Researcher: The target is a YlxR family protein: MTNKGTGNGEAGTGEESPPFVPRSSPPIPPRPAKRTPIRTCVACRTPGGKRGLIRVVRLPDATGVVLDPTGKRSGRGAYVCATVECVNNARKRKAFERSLKVAVTDDVFFALQNAVAEKAENEKGATTMS

The starting design is an antibody Fv: VH: QVQLQESGPGLVKPSQTLSLTCSFSGFSLDDKLIVVGWIRQPSGKGLEWLAHIRSKGKKYYNPSLKSRLTISKDTSKNQVSLKITSVTAADTAVYFCARFYYRIGVAESWGQGTLVTVSS VL: DIQMTQSTSSLSASVGDRVTITCRASQSVSYAVNWYQQKPGKAVKLLIYWTDNLLSGVPSRFSGSGSGTDYTLTISSLQQEDFATYFCQQGKSLPYTFGQGTKLEIK

Predicted starting complex, target first:
């Protein structure tokens, strides 16, 4: 049986490094593996959101915005916590308008509050219609 | 522009069935987040929610009138209808249809209302 | 059922007055209170949804507040066109229920 004792280096257990050897530390190289965006609530700025996030997407023709419950719509997106408070604050501060560069109508905020309410009802185990 | 318009019989005799139709434009019942529902107002009195119907056809009724109410929709005609059986003078009211965002319970757009009088 | 009570059925005020209309729920409605304006011969108009969200196109003199069971609609400086009947409504649970209305009359 061939032993793969290619003992190529131990895990460095040295608590002490050798005398100063300047390692060529290039500028912090960008890692191309940053494909998982950190999604942040436009109102409270909490990464990942409180009680999850709801996505709103700007339509490709820039005529408005819609909810994107599956996250699969193409286009520029913005996110808000699934809470009454964050949706209200996003409306009052025009946070979606600033992020998406498009007018946002009251019906979008009605749809967001519907989605928040539906999520809250599902979490309580109440009878909820889909 | 969202518009809703009620139509009804004006006058109905006691014990008969009252039939109402809401015709609307500017939106579709295919939107799962909205419903069209009925609200009534007896003369000089408050508002009473009666019923609504969801895009997939589930129906919701005010328990106080449930046995007498039937709501239905025709999505292709943009219409929602309400029937109230066995009417009495207590059913005399202005009847409104409205578009609700049903999970948050807000009646966002209303018709003008139609008066129905129950009288012999 | 959740009862909504507007303790004042009629209120007289002058142009320029600050007017407050109150609404009490029989149990907590978790901010799900909406306010409507009704004028004779006109469709009912939503003013405020979920306590304090002013609809676009509604004048900024209208505001809402409250929590738990106690909610208010405020008109900060009454105008001639604000003569109307105002209803609160809870949207937390079916059946949706309305207050009996407060008729605002101008002196």
């Amino acid at each position: 049986m061939t032993n793969k004792g290619t003992g190529n280096g131990e895990a460095g257990t040295g608590e002490e490094s050798p005398p100063f050897v300047p390692r060529s530390s290039p500028p912090i190289p960008p890692r191309p593996a940053k494909r998982t965006p950190i999604r942040t609530c436009v109102a409270c700025r909490t990464p990942g959101g409180k009680r999850g996030l709801i996505r709103v997407v700007r339509l490709p023709d820039a005529t408005g915005v819609v909810l994107d419950p599956t996250g699969k719509r193409s286009g520029r997106g913005a996110y808000v916590c699934a809470t009454v408070e964050c949706v209200n604050n996003a409306r009052k501060r025009k946070a979606f308008e600033r992020s998406l560069k498009v007018a946002v109508t009251d019906d979008v905020f009605f749809a967001l509050q519907n989605a928040v309410a539906e999520k809250a009802e599902n979490e309580k185990g109440a009878t909820t219609m889909s | 522009q969202v518009q809703l318009q009620e139509s009804g019989p004006g006058l109905v005799k006691p014990s008969q069935t009252l039939s109402l139709t809401c015709s609307f434009s500017g939106f579709s019942l295919d939107d799962k987040l909205i419903v069209v529902g009925w609200i009534r107002q007896p003369s000089g009195k408050g508002l009473e929610w009666l019923a609504h119907i969801r895009s997939k056809g589930k129906k919701y009724y005010n328990p106080s009138l449930k046995s007498r109410l039937t709501i239905s929709k025709d999505t292709s005609k943009n219409q929602v209808s309400l029937k109230i059986t066995s009417v009495t003078a207590a059913d005399t009211a202005v009847y409104f249809c409205a578009r609700f965002y049903y999970r948050i319970g807000v009646a966002e757009s209303w018709g003008q209302g139609t008066l129905v009088t129950v009288s012999s | 059922d959740i009862q909504m009570t507007q303790s004042t059925s009629s209120l007289s005020a002058s142009v320029g007055d600050r007017v407050t209309i109150t609404c009490r729920a029989s149990q907590s409605v978790s901010y799900a209170v909406n306010w409507y304006q009704q004028k004779p011969g006109k469709a009912v108009k939503l003013l405020i949804y979920w306590t304090d969200n002013l609809l676009s196109g509604v004048p900024s003199r209208f505001s809402g507040s409250g929590s738990g069971t106690d909610y208010t609609l405020t008109i900060s400086s009454l105008q001639q066109e604000d003569f109307a009947t105002y209803f609160c409504q809870q949207g937390k649970s079916l059946p949706y229920t309305f207050g009996q209305g407060t008729k605002l009359e101008i002196k």

How does it sit, numbering each chain sequentially rather than by an antibody scheme?

Modeller: All structures and binding effects here are computed estimates, untested by experiment. The Fv gathers around a target helix bearing F110 and N114. Heavy Y101, I104, V106 and E108 and light L46, Y49 and L55 surround the phenylalanine, while heavy L33, R103 and I104 form backbone hydrogen bonds with the asparagine. Light CDR-L2 adds polar contacts with target N88, R91, K92 and D106. This design is our first incumbent, the best so far.

Researcher: True or false: light N53W/S56K changes predicted binding very little.

Modeller: False; it deteriorates sharply. In CDR-L2, light N53 hydrogen bonds to target N88, and light S56 to target D106. With tryptophan and lysine there, the Fv has no reliable placement. Bulkier side chains may disrupt these close polar contacts, but neither edit can be blamed alone.

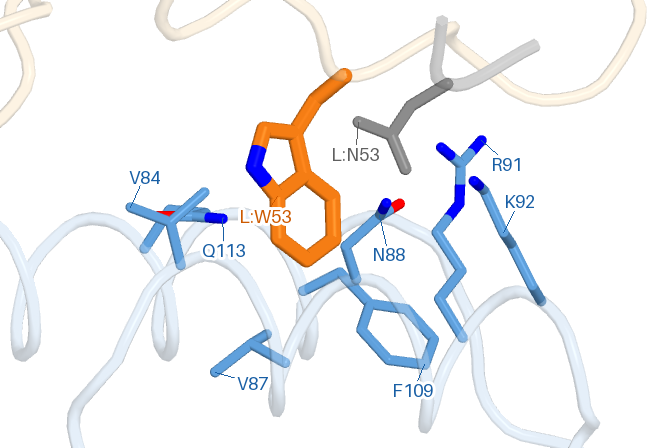
Light N53W, with the old side chain gray, the new one orange, and target residues including N88, R91 and K92 blue. Each close-up shows one of several predicted models, with close polar atoms joined by dashes; the discussion ignores those that don't recur across predictions.

Researcher: Does heavy R103T leave predicted binding unchanged?

Modeller: No, it drops steeply. This CDR-H3 arginine lies against target N114, E118 and M129 and forms a salt bridge with E121. How the threonine variant sits is uncertain, though a short, branched side chain plausibly lacks the necessary reach.

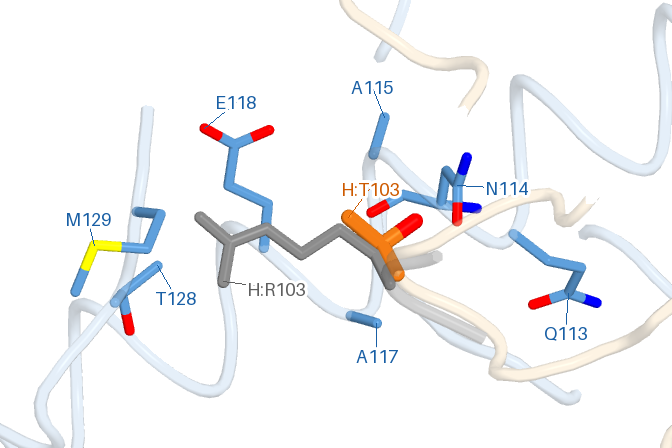
Heavy R103T laid onto the earlier design's pose, near target N114, A117 and E118.

Researcher: Which is expected to bind more tightly, heavy R103Y or the incumbent?

Modeller: Neither; they look equivalent, so the incumbent stays. Tyrosine gives up the salt bridge but keeps the backbone bond to target N114 and lies along A117, E118 and E121. The Fv shifts, parting heavy L33 from target A111 and heavy I104 from target F110. A large neutral side chain can apparently stand in for arginine.

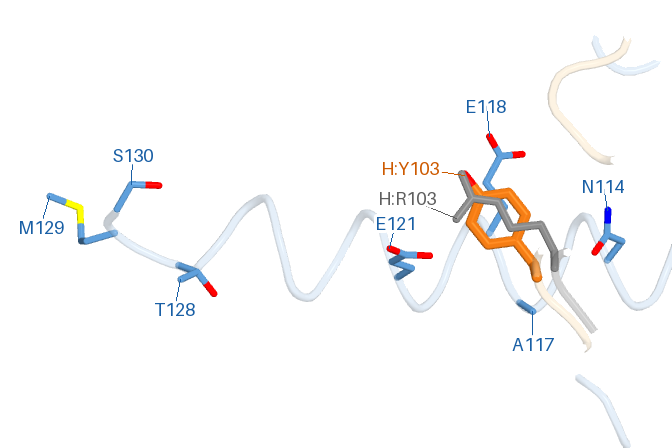
Heavy R103Y beside target N114, A117, E118 and E121.

Researcher: If the binder carried heavy V106L, would its modelled binding get stronger?

Modeller: Yes, and this variant becomes the incumbent. Both valine and leucine touch target F110 from CDR-H3. No new partner appears, so I can only infer that the longer hydrophobic side chain fits the ring better in this setting.

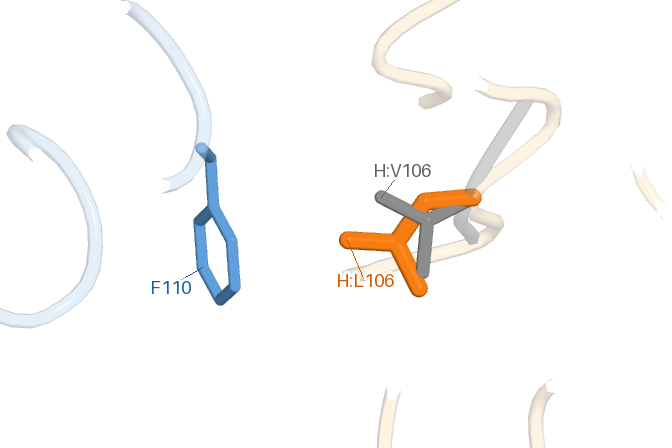
Heavy V106L beside target F110.

Researcher: How does heavy Y60R/light N53D fare against the incumbent?

Modeller: It is predicted to fare far worse. In the incumbent, heavy Y60 in CDR-H2 has no consistent target contact, and light N53 only grazes target N88 and R91. The variant cannot be placed with confidence, so contacts do not explain the loss. Both edits add a charge, and either could be responsible.

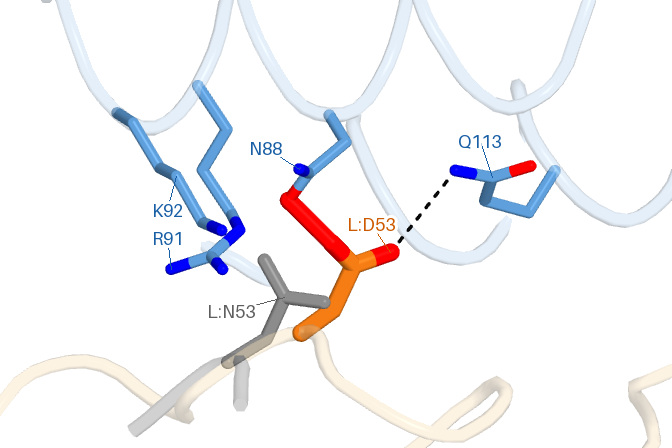
Light N53D near target N88, R91 and K92.

Researcher: True or false: heavy L33H/light Y96F makes little difference to computed binding.

Modeller: False; it improves, and both edits carry forward. In CDR-H1, heavy L33 touches target A111 and makes a backbone bond with N114. Histidine covers target L67, A111, N114 and A115 and hydrogen bonds to N114, as suits a polar ring. Heavy K32 gains a salt bridge to target E118, while light L55 leaves target D106. Light position 96 in CDR-L3 has no lasting contact either way, so histidine is the likelier contributor, although no variant isolates it.

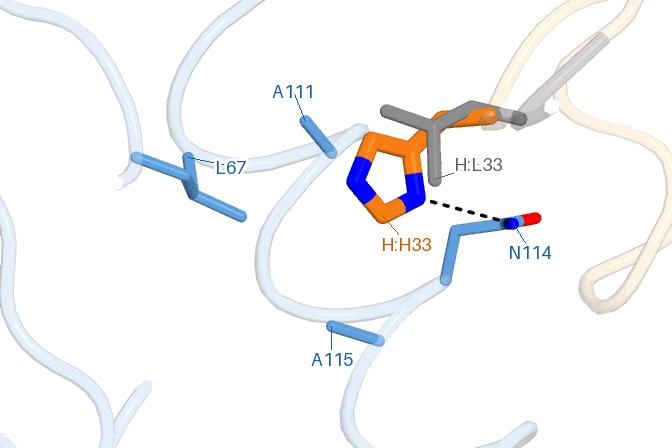
Heavy L33H among target L67, A111, N114 and A115.

Researcher: Is modelled binding unchanged by heavy Y101M?

Modeller: No, it goes down a long way. This CDR-H3 tyrosine spans target F110, A111 and N114, whereas methionine keeps only F110. Heavy H33 also loses target A111. Contacts from light N53 to target N88 and light L55 to target D106 return without compensating. A flexible chain seems a poor substitute for a broad ring here.

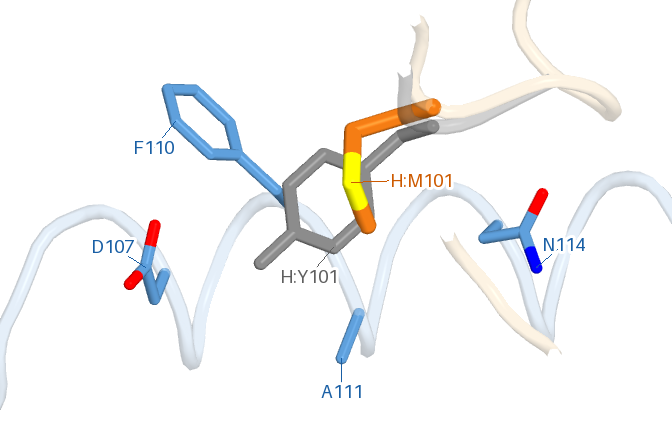
Heavy Y101M beside target D107, F110, A111 and N114.

Researcher: Compare heavy R103Q with the incumbent: which has the tighter predicted binding?

Modeller: They look alike, and arginine stays. Glutamine loses the salt bridge to target E121 but retains the backbone bond to N114 and rests against A117 and E118. Target E118 also gains a salt bridge from heavy R54 and a hydrogen bond from heavy Y102, which may offset the loss.

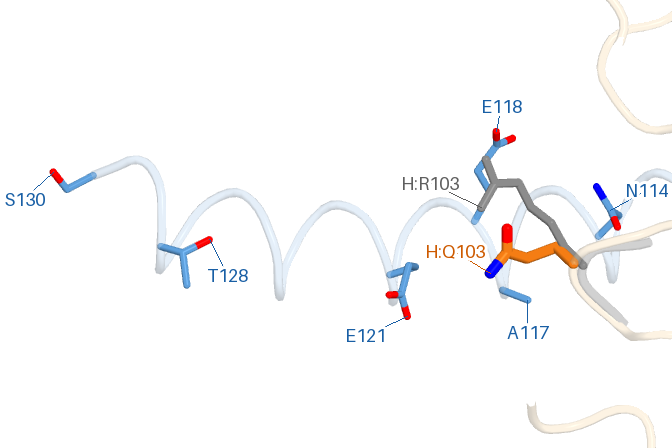
Heavy R103Q near target N114, A117, E118 and E121.

Researcher: Would heavy R103S be expected to strengthen binding?

Modeller: No, the prediction is that it weakens. Serine still holds target N114 but reaches neither E118 nor E121, and the salt bridge from heavy K32 to target E118 disappears. With threonine also losing ground, and tyrosine and glutamine tolerated, reach appears to matter more than charge.

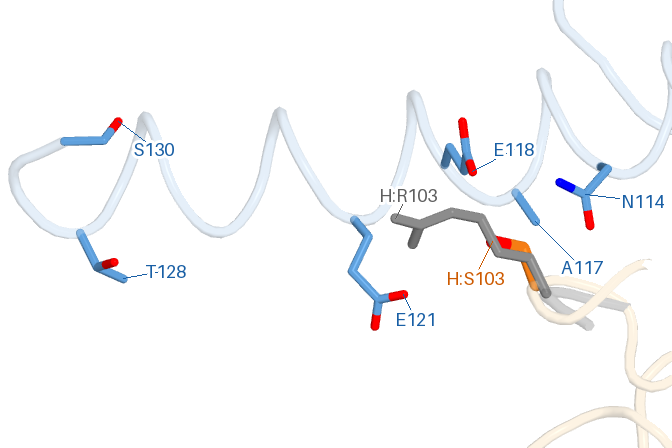
Heavy R103S with target N114, E118 and E121.

Researcher: How does heavy E108S fare?

Modeller: Better in the predictions, making it the new incumbent. Both side chains touch target F110 from CDR-H3. With serine, heavy R99 gains a salt bridge to target D107 and heavy I104 meets target F110, though heavy H33 loses target A111. Removing a negative charge may free that arginine to pair with the target, or ease repulsion from this acidic stretch.

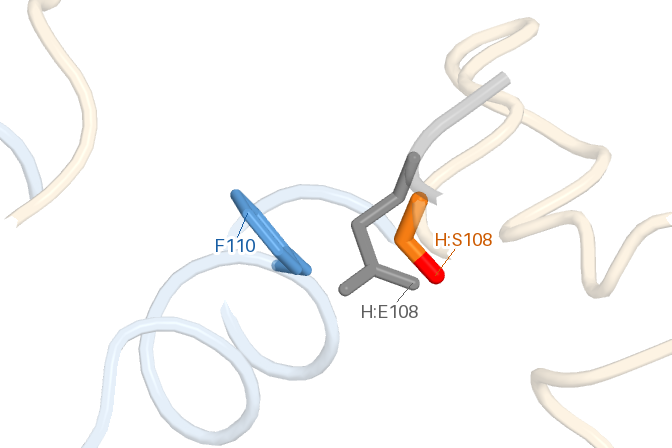
Heavy E108S beside target F110.

Researcher: True or false: heavy Y101Q/I104P hardly alters predicted binding.

Modeller: False; it deteriorates greatly. Glutamine keeps target F110 but loses A111 and N114, as methionine does. Heavy I104 contacts target F110 and Q113 and makes a backbone bond with N114; proline, which has no backbone amide hydrogen to donate, merely brushes Q113 and N114. Heavy H33 loses its hydrogen bond to target N114 too, and added CDR-L2 contacts bring no rescue. Both edits plausibly hurt, but their shares are unknown.

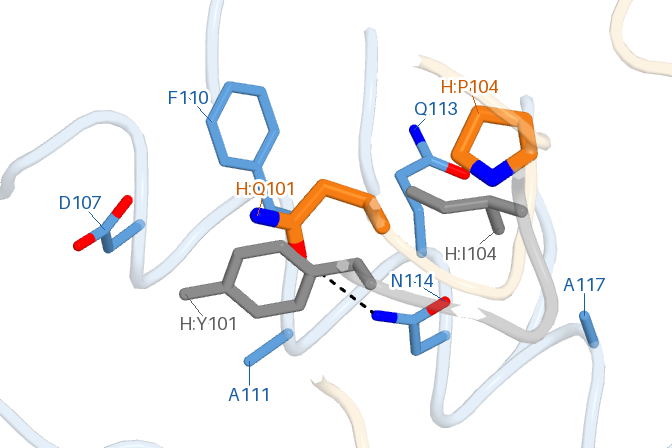
Heavy Y101Q/I104P near target F110, A111, Q113 and N114.

Researcher: Does heavy Y101F/light A32N leave computed binding unchanged?

Modeller: No, it goes up, and the incumbent takes both edits. Phenylalanine preserves tyrosine's contacts with target F110, A111 and N114. Light position 32 in CDR-L1 makes no persistent target contact before or after. Elsewhere, light N53 gains a hydrogen bond to target N88, and heavy I104 loses target F110. This variant alone cannot tell us which edit helps.

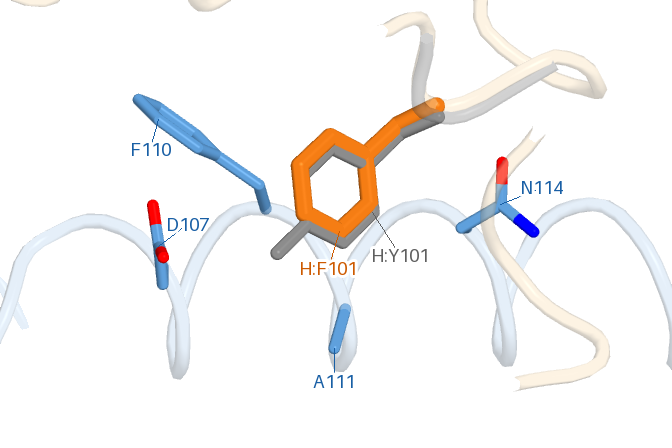
Heavy Y101F beside target D107, F110, A111 and N114.

Researcher: Which is modelled to bind more tightly, the reversion heavy F101Y or the incumbent?

Modeller: Neither stands out, so phenylalanine remains. Both rings cover the same target residues, while heavy H33 picks up target L67 and heavy R103 loses target A117. The hydroxyl seems dispensable. That points to light A32N as the source of the preceding gain, perhaps indirectly, since it has no contact that explains it.

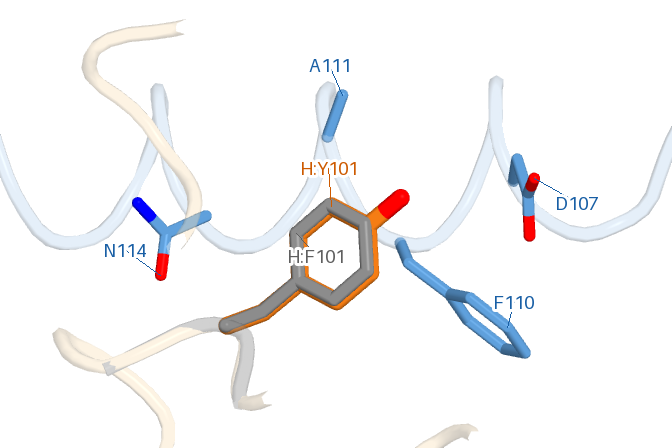
Heavy F101Y beside target D107, F110, A111 and N114.

Researcher: With heavy R103K, would predicted binding get stronger?

Modeller: No, it would stay about the same, and the incumbent stands. Lysine, like arginine, makes the backbone bond to target N114 and reaches A117 and E118; it also touches E121. Target E118 trades its salt bridge with heavy K32 for a hydrogen bond and packing with heavy Y102. Again, a long side chain seems sufficient.

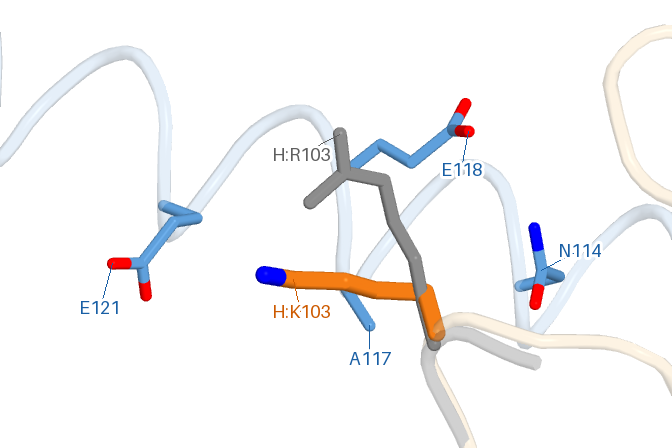
Heavy R103K near target N114, A117, E118 and E121.

Researcher: How does the reversion heavy L106V fare?

Modeller: It is predicted to fare about equally, so leucine is kept. Either residue touches target F110, and with valine, light L46 also meets that ring, perhaps compensating. Leucine's earlier advantage seems to depend on the surrounding sequence.

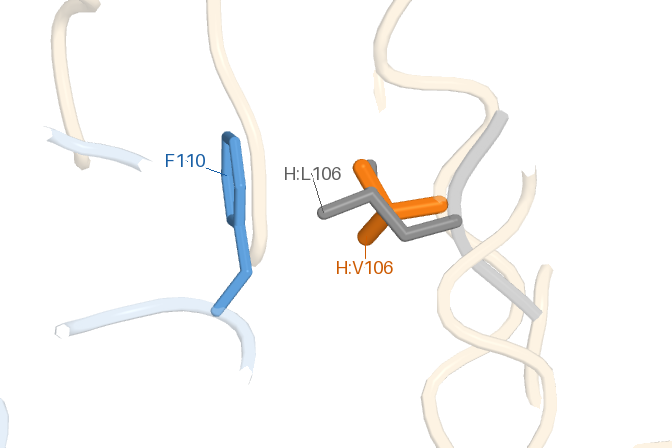
Heavy L106V beside target F110.

Researcher: Which design comes out best overall?

Modeller: The one carrying heavy L33H/Y101F/V106L/E108S and light A32N/Y96F. Its interface is modelled with confidence, and its predicted binding is far better than the starting design's.

Its sequence is: VH: QVQLQESGPGLVKPSQTLSLTCSFSGFSLDDKHIVVGWIRQPSGKGLEWLAHIRSKGKKYYNPSLKSRLTISKDTSKNQVSLKITSVTAADTAVYFCARFFYRIGLASSWGQGTLVTVSS VL: DIQMTQSTSSLSASVGDRVTITCRASQSVSYNVNWYQQKPGKAVKLLIYWTDNLLSGVPSRFSGSGSGTDYTLTISSLQQEDFATYFCQQGKSLPFTFGQGTKLEIK

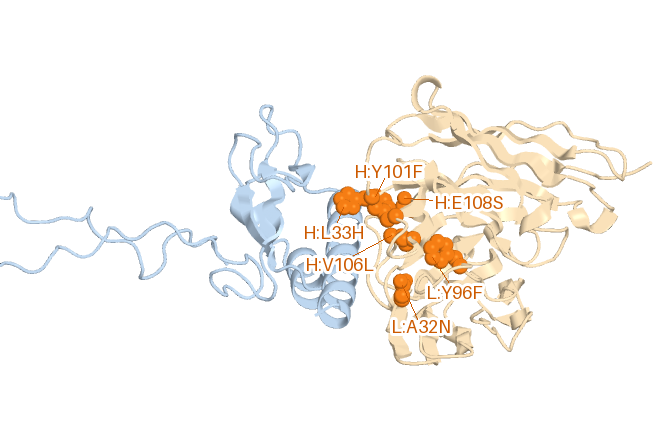
The final complex, with the target pale blue, the binder pale orange and side chains that differ from the start as orange spheres.

Researcher: What does this target want from a binder?

Modeller: The predictions favor enclosing target F110 and hydrogen bonding to target N114. That means an aromatic ring at heavy 101, leucine or valine at heavy 106, and backbone bonds from heavy 102 to 104. Heavy 103 needs the length to reach target E118, with charge optional. Small, neutral serine is preferred to glutamate at heavy 108, with heavy R99 pairing to target D107. Histidine at heavy 33 and asparagine at light 32 look useful, though each arrives with another edit. Light Y49 and CDR-L2 complete the site, with small polar side chains at light 53 and 56 meeting target N88 and D106.

The predictions disfavor serine or threonine at heavy 103 and losing the ring at heavy 101. Proline at heavy 104 and bulky or charged replacements at light 53 and 56 also look risky, although that evidence comes only from paired edits.